Target, a probable zinc-binding domain-containing protein from bacteria (possibly one domain of it): MSNKRKSRFRNYVKHPRYGDKPVYSGLEVAIEDILSSHWSYKRESIFPESAVKADISKQNYSMFPRQYYVDIEKVCTQCGRWFLFYAQEQKYWYEELQFYIDADCIKCIECRKSDQAVKAMILRYEVLVKKADKNEEEKNELKNIALELFKQGYIKNVNKIGGHC

Starting design, a 63-residue minibinder: SPEEAFERDVAYYVGMARGILENKGKEEVRRFLRFAKAYKGEGVRRRLRDRVVRIVERILAAA

A model of the two together, with the target as the first chain:
């Protein structure tokens, strides 16, 4: 048993793909090589056994490329819970989606999904509210979305919004 | 334009350093500067690095 970093006990938000614990990668990289590879990596926040090799040629960066991705412990800015920004998630962000390398993951997956769902409801609501000839399914959908948006504080009057854009 | 993109990048990294200063303190800004100064890039990336380092050093000195 290695005496390398013992995980502090925390209850991480469950990620549907990666779970609620750091993901062992099988790559053996000295923690000092990880810490020296990017200014933002801190010993107390990373899980070295999760390290995966990065492909810098696919990164969208100006000054600070990342040679490794590593699971990073964070606090969600929306809900305050502990979560992990997973190394494989970082690889997808920075190499496939080509998000700027310094884009930070500041919300847990649950809060990110909640924001996306609300955004989708608002967009669908706007489409339906403007549509002149709604079938019964569309009328029911609009009613349900409007009630949910009212419940969450996004609209103020469900009875009067149907005729307004 | 390339000139507008360069100035946006400068503003971005200077803003990052200001955020580090406000939330973490001077020692973290010195760490940011150490990594920026260690970068061995060429061309536009080197010019960006030099410009950002110059500005952030002035911010740190004034803090």
């Amino acid at each position: 048993m290695s005496n390398k970093r013992k995980s502090r006990f925390r209850n991480y938000v469950k990620h549907p793909r990666y779970g609620d614990k750091p993901v062992y990668s099988g790559l053996e990289v000295a923690i000092e090589d990880i810490l020296s590879s990017h200014w933002s990596y801190k010993r107390e926040s990373i899980f070295p056994e999760s390290a995966v090799k990065a492909d810098i040629s696919k990164q969208n960066y100006s000054m600070f490329p990342r040679q490794y991705y590593v699971d990073i412990e964070k606090v969600c800015t929306q809900c305050g819970r502990w979560f992990l920004f997973y190394a494989q998630e970082q690889k997808y962000w920075y190499e496939e989606l080509q998000f700027y390398i310094d884009a930070d993951c500041i919300k847990c997956i649950e809060c990110r999904k909640s924001d996306q769902a609300v955004k989708a409801m608002i967009l669908r609501y706007e489409v339906l509210v403007k549509k002149a000839d709604k079938n019964e399914e569309e009328k029911n959908e609009l009613k349900n979305i409007a009630l949910e948006l009212f419940k969450q504080g996004y609209i103020k009057n469900v009875n009067k919004i149907g005729g307004h854009c | 334009s390339p000139e507008e993109a360069f100035e946006r990048d400068v503003a971005y990294y200077v803003g990052m350093a200001r955020g580090i200063l406000e939330n973490k303190g001077k020692e973290e800004v010195r760490r940011f500067l150490r990594f920026a100064k260690a970068y061995k890039g060429e061309g536009v990336r080197r010019r960006l690095r030099d410009r950002v380092v110059r500005i952030v050093e002035r911010i740190l000195a004034a803090a």

The site consisted mostly of target loops. One patch surrounded Trp39, with Ser36, His38, Tyr41 and Lys42. A second ran from Tyr61 through Ser62, Met63 and Phe64 to Pro65, with Tyr100 and Asp102 nearby. The binder's first two helices reached both patches, and its third lay against the second.

All structures and binding outcomes below were computed, and none was measured. Each round made replacements in the parent, the best design up to that point.

## Round 1: Y13W/M16I/F35Y

In binder helix 1, Tyr13 rested on target Ser62, Met63 and Phe64 and hydrogen-bonded to Tyr100 and Asp102, while Met16 touched target Trp39 and Asp102. Phe35, in helix 2, lay against target Ser36, His38, Trp39 and Phe64.

Predicted binding was weaker, and the parent was kept. The variant could not be placed reliably on the target, and no single replacement could be blamed.

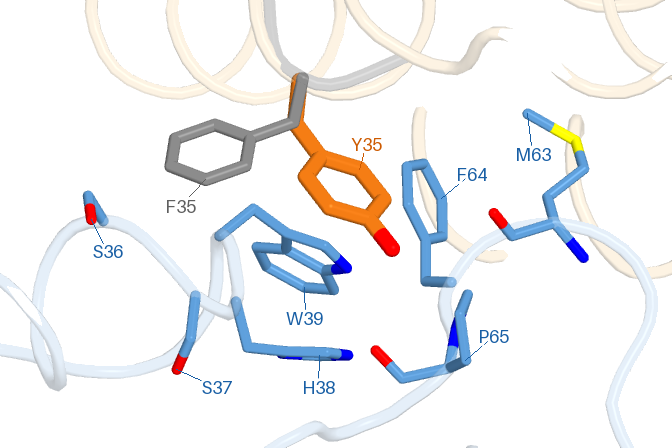
F35Y near target Ser36, His38, Trp39 and Phe64, with the designs overlaid, the old side chain gray, the new one orange and target residues blue. The close-ups each come from a single predicted structure, whose polar contacts are dashed; the discussion ignores those that don't recur across predictions.

## Round 2: Y13L

This replacement changed only binder Tyr13, which linked target Ser62, Met63 and Phe64 with Tyr100 and Asp102.

The variant was predicted to bind more weakly and was dropped. Its position on the target was uncertain. Leucine has neither a ring nor a hydroxyl, so it probably could not serve both the nonpolar surface and its polar neighbors.

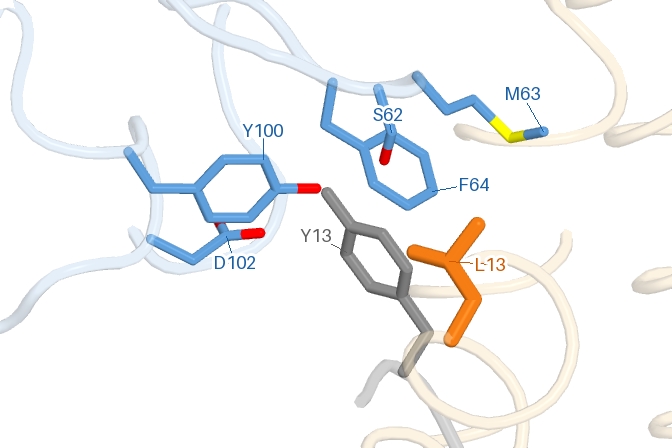
Y13L among target Ser62, Met63, Phe64, Tyr100 and Asp102.

## Round 3: E28Q

Glu28, in binder helix 2, formed a salt bridge with target Lys42.

Glutamine was predicted to be tolerated, with no gain, so the parent stayed. Gln28 only grazed target Trp39, while binder Arg31 gained a hydrogen bond to the target His38 backbone and no longer sat close to Lys42. Either the salt bridge was worth little, as is common for exposed ones, or these adjustments offset its loss.

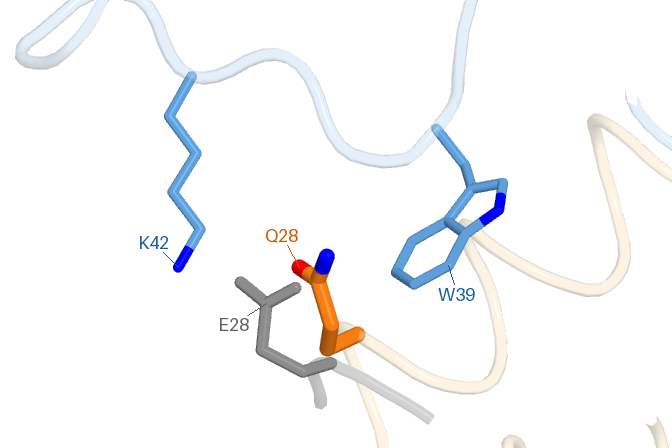
E28Q beside target Trp39 and Lys42.

## Round 4: F35H

The ring of binder Phe35 touched target Ser36, His38, Trp39 and Phe64.

Predicted affinity was about unchanged, and the parent was retained. His35 kept those contacts and added hydrogen bonds to the backbone of target Leu35 and Ser36, while binder Arg45 lost contact with target Ser62. The position apparently did not require a purely hydrophobic side chain.

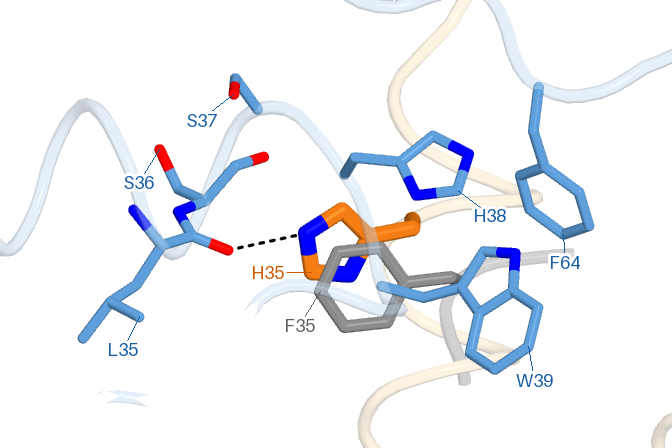
F35H with target Leu35, Ser36, His38, Trp39 and Phe64.

## Round 5: F35N

A small amide replaced the same binder ring, facing target Ser36, His38, Trp39 and Phe64.

Predicted binding was stronger, and this variant became the parent. Asn35 hydrogen-bonded to the backbone of target Ser36, Ser37 and Trp39 while still touching His38 and Phe64. Pairing with these backbone groups probably outweighed losses elsewhere: binder Tyr12's packing and Tyr13's hydrogen bond with target Asp102, and binder Glu28's salt bridge.

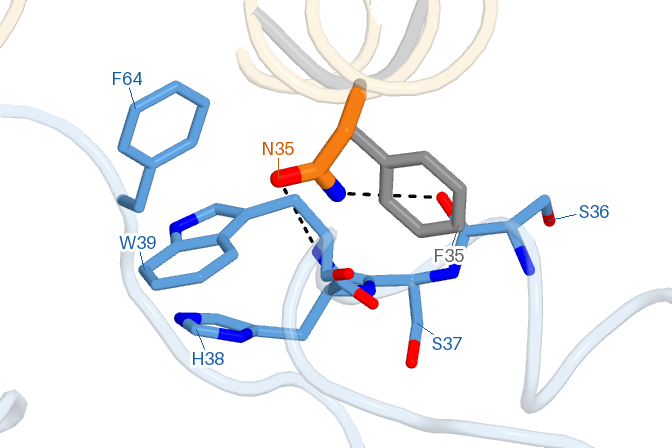
F35N against target Ser36, Ser37, His38, Trp39 and Phe64, with the designs overlaid.

## Round 6: Y12I/R45L/R49K

Tyr12, in binder helix 1, now hydrogen-bonded to target Asp102. In helix 3, Arg45 lay against target Tyr61 and bonded to its backbone, and Arg49 touched target Met63.

Predicted affinity decreased sharply, so the parent stood. No dependable arrangement of the complex emerged. Losing the hydrogen bonds was a plausible cause, but the replacements could not be judged separately.

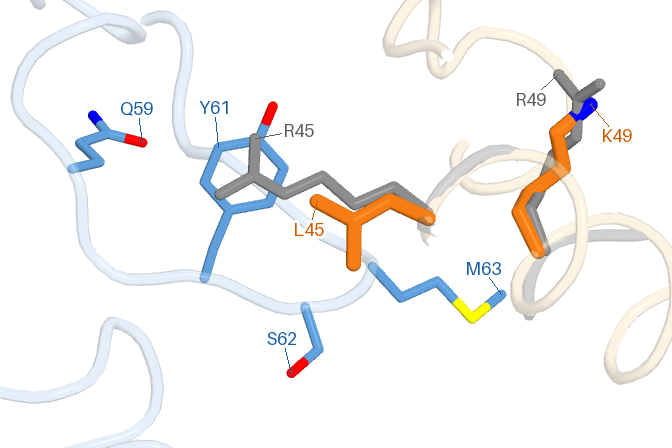
R45L and R49K near target Tyr61, Ser62 and Met63, with the designs overlaid.

## Round 7: N35Q

Binder Asn35, bonded to the backbone of target Ser36, Ser37 and Trp39, was lengthened by one methylene.

The change was predicted to be damaging, and asparagine stayed. Gln35 kept the bonds to target Ser37 and Trp39 but lost the one to Ser36, and binder Arg49 came off target Met63. The shorter amide seemed to match the spacing of this backbone better.

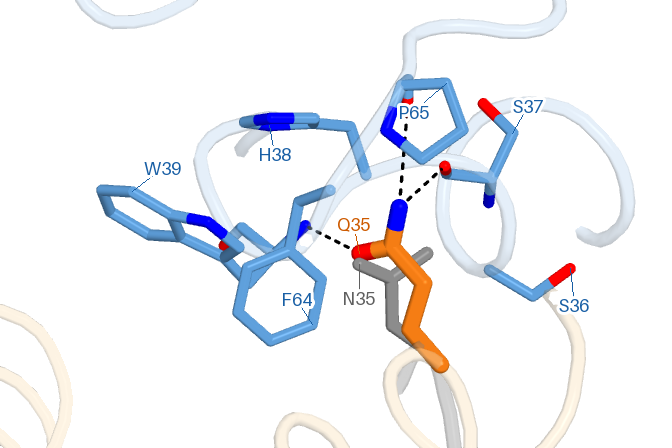
N35Q with target Ser36, Ser37, His38, Trp39 and Phe64.

## Round 8: G41R

Gly41, in the loop between binder helices 2 and 3, had no consistent contact with the target.

The variant was predicted to bind much more tightly and became the parent. Arg41 hydrogen-bonded to the backbone of target Met63. Binder Tyr13 regained its bond to target Asp102, and binder Tyr39 bonded to the target Ser37 backbone while leaving Tyr61. Binder Asn35 lost its bond to target Ser36. Arginine's reach probably gave the loop an anchor that glycine could not supply.

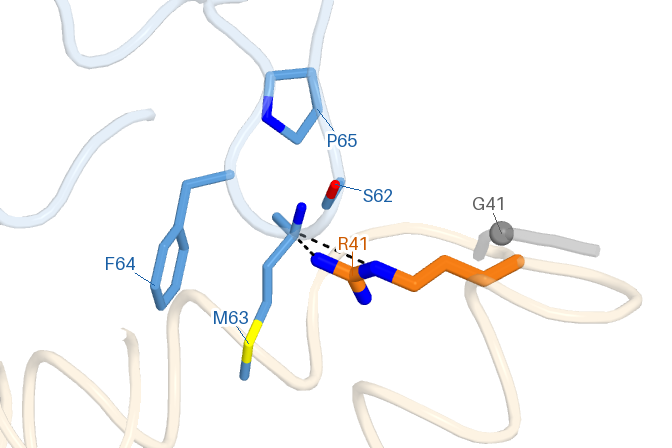
G41R beside target Ser62, Met63, Phe64 and Pro65.

## Round 9: M16F/E28Q/R45L

In this parent, Met16 touched target Trp39, Glu28 again paired with target Lys42, and Arg45 hydrogen-bonded to both the backbone and side chain of target Tyr61.

Predicted binding was far weaker, and the variant was discarded without a trustworthy placement. E28Q had been tolerated in an earlier parent, so suspicion fell on the bulkier residue at 16 or the lost arginine at 45.

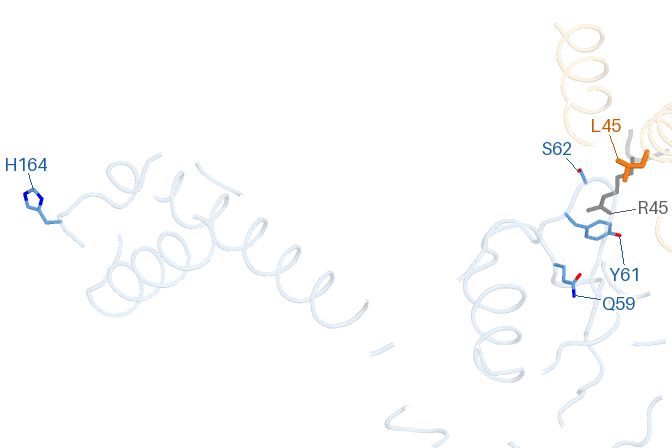
R45L near target Gln59, Tyr61 and Ser62.

## Round 10: R45F

Binder Arg45, which both packed against and hydrogen-bonded to target Tyr61, was replaced on its own.

Phenylalanine was predicted to be severely damaging and was not kept. It touched target Ser62 instead of Tyr61. Binder Leu48 lost target Ser62, and binder Tyr39 picked up target Ile56. A nonpolar side chain apparently could not replace arginine's hold on target Tyr61, consistent with both combinations containing R45L.

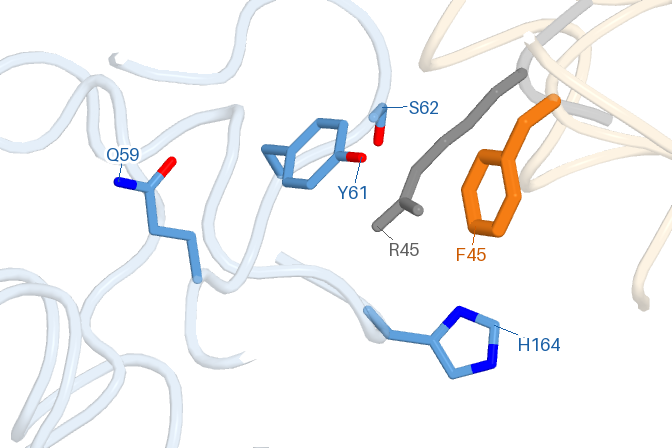
R45F near target Gln59, Tyr61 and Ser62.

## Round 11: R31E

Arg31, in binder helix 2, hydrogen-bonded to the backbone of target Leu35, His38, Trp39 and Tyr41 and leaned on Trp39. It also sat near the like charge of target Lys42.

Reversing the charge greatly decreased predicted affinity, and the parent remained. Glu31 merely brushed target Ser36, and binder Ile20 lost target Trp39. Backbone carbonyls favor a positive hydrogen-bond donor, which probably mattered more than any repulsion from the nearby lysine.

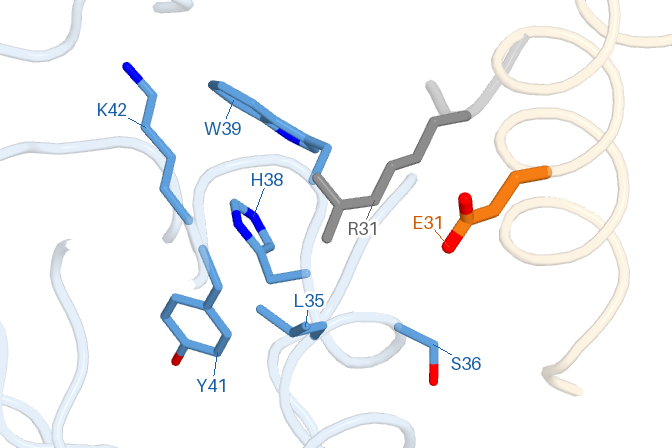
R31E among target Leu35, Ser36, His38, Trp39, Tyr41 and Lys42.

## Round 12: V52F

Val52, in binder helix 3, rested against target Met63.

The variant was predicted to bind much more weakly and was set aside. Phe52 still touched target Met63, now joined by binder Arg41. However, binder Tyr13 lost target Ser62 and Asp102, and binder Arg45 lost its bond to the target Tyr61 side chain. The larger ring may have pushed neighboring contacts out of alignment.

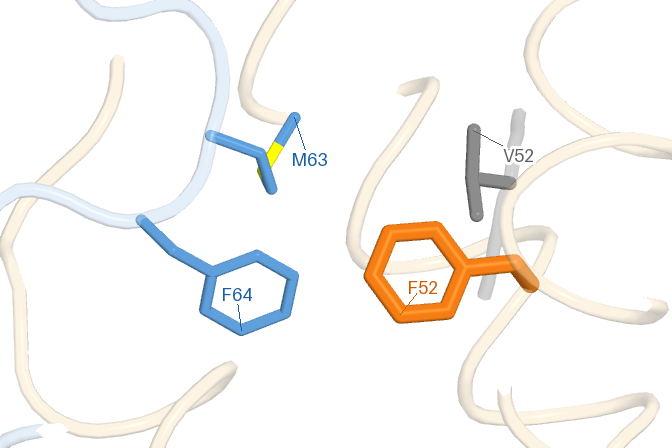
V52F beside target Met63 and Phe64.

## Round 13: M16I/E28D/Y39F

Binder Met16 touched target Trp39, and binder Glu28 paired with target Lys42. Tyr39, in the binder loop, bonded to the target Ser37 backbone and lay on Pro65.

Together the replacements were predicted to be tolerated, without benefit, and none was carried forward. Ile16 kept target Trp39, although binder Ile20 lost it. Asp28 made no lasting contact, Phe39 touched target Ile56 and Pro65, and binder Tyr13 traded packing on target Ser62 for a hydrogen bond. The salt bridge and the hydroxyl at 39 seemed dispensable, though opposing effects could have cancelled.

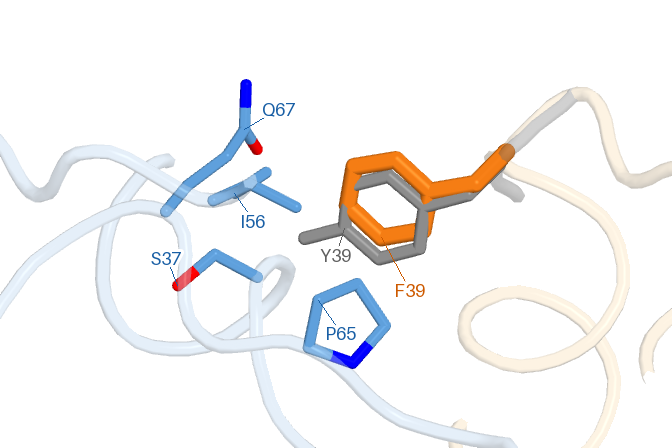
Y39F with target Ser37, Ile56, Pro65 and Gln67.

## Round 14: A36F

The methyl group of Ala36, in binder helix 2, sat against target Phe64.

Predicted binding became much weaker, so alanine stayed. The variant had no well-defined position on the target, leaving no contacts to interpret. A lack of room for a ring beside target Phe64 was a likely explanation.

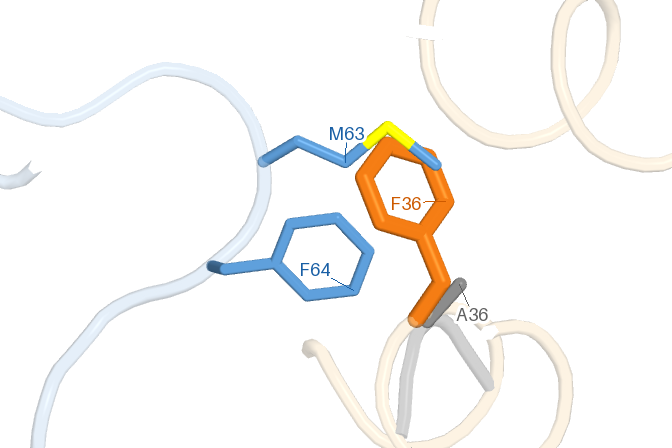
A36F next to target Met63 and Phe64, with the designs overlaid.

## Round 15: Y13L/K24E/A36F

Binder Tyr13 spanned target Ser62, Met63, Phe64, Tyr100 and Asp102. Lys24, also in helix 1, lay near target Lys42, and binder Ala36 touched target Phe64.

The combination was predicted to be highly damaging and was dropped, again without a reliable complex. Y13L and A36F had each lowered predicted affinity alone, so they probably masked any benefit from a negative charge near target Lys42.

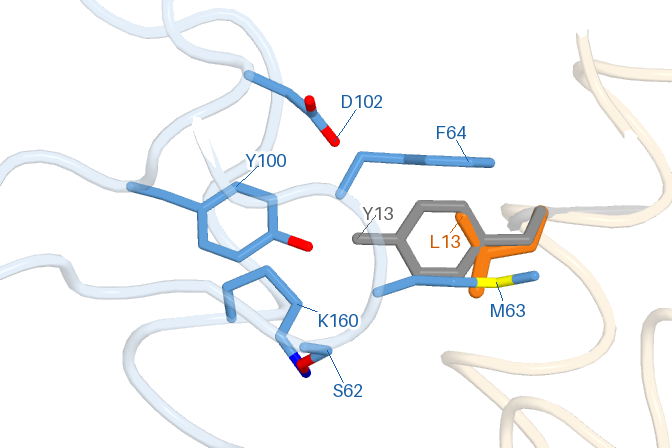
Y13L among target Ser62, Met63, Phe64, Tyr100 and Asp102, with the designs overlaid.

## Round 16: M16L/K24R/R31K

Binder Met16 touched target Trp39, and binder Lys24 was close to target Lys42. Binder Arg31 bonded to the backbone of target Leu35, His38, Trp39 and Tyr41.

Predicted affinity increased, and the variant became the parent. Leu16 kept target Trp39, and Arg24 lay against target Lys42 despite their like charges. Lys31 bonded to the backbone of target Leu35, His38 and Tyr41, touched Ser36 and Trp39, and was clear of Lys42. Binder Tyr39 and Arg41 gained packing against target Ile56 and Met63, respectively, while binder Asn35 lost its packing against target Trp39. Better fit or less repulsion at position 31 may have helped, but no replacement could be credited alone.

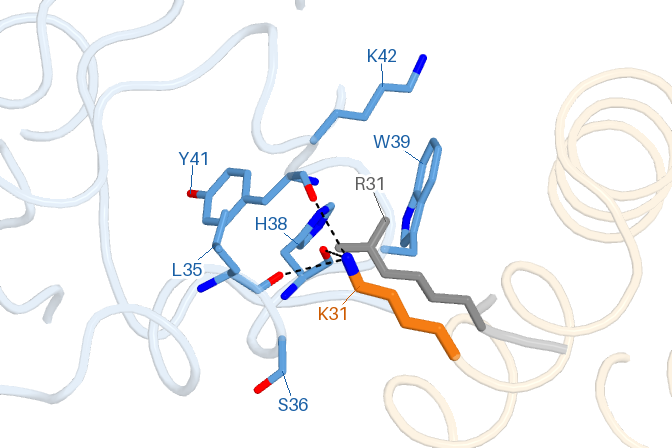
R31K among target Leu35, Ser36, His38, Trp39, Tyr41 and Lys42.

## The resulting design

The best design came from round 16 and carried M16L/K24R/R31K/F35N/G41R. It was predicted to bind far more tightly than the starting design, with a confidently modelled interface.

Final sequence: SPEEAFERDVAYYVGLARGILENRGKEEVRKFLRNAKAYKREGVRRRLRDRVVRIVERILAAA

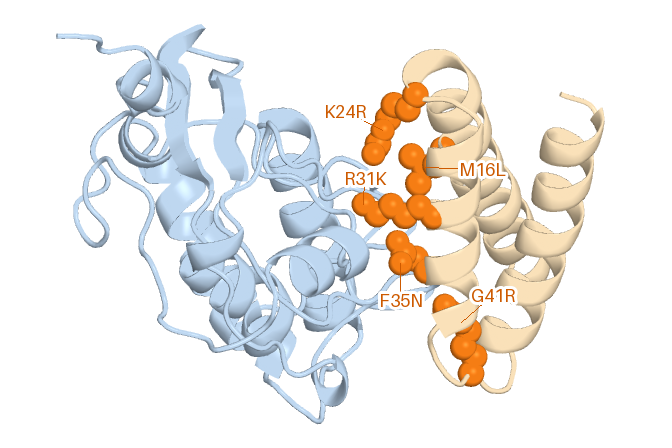
The whole final complex, with the target pale blue, the binder pale orange and side chains that differ from the start as orange spheres.

## What the predictions favored

The predictions favored binder side chains that hydrogen-bonded to the target's backbone. Around target Trp39, this meant a positive donor at binder position 31, lysine or arginine, and a short amide at 35, where asparagine outperformed phenylalanine and glutamine. On the other patch, it meant arginine at binder positions 41 and 45, reaching target Met63 and Tyr61. Tyrosine was preferred at 13, where it combined packing with hydrogen bonds to target Tyr100 and Asp102.

Nonpolar contacts completed the modelled interface. Binder Leu16, Ile20 and Phe32 covered target Trp39, binder Phe32 and Ala36 met target Phe64, and binder Leu48 and Val52 lay along target Ser62 and Met63, although positions 20, 32 and 48 were never varied. The charge at binder position 28 and the hydroxyl at 39 appeared to matter little.

The predictions argued against bulky rings at binder positions 36 and 52, a negative charge at 31, a nonpolar residue at 45, and leucine in place of the tyrosine at 13.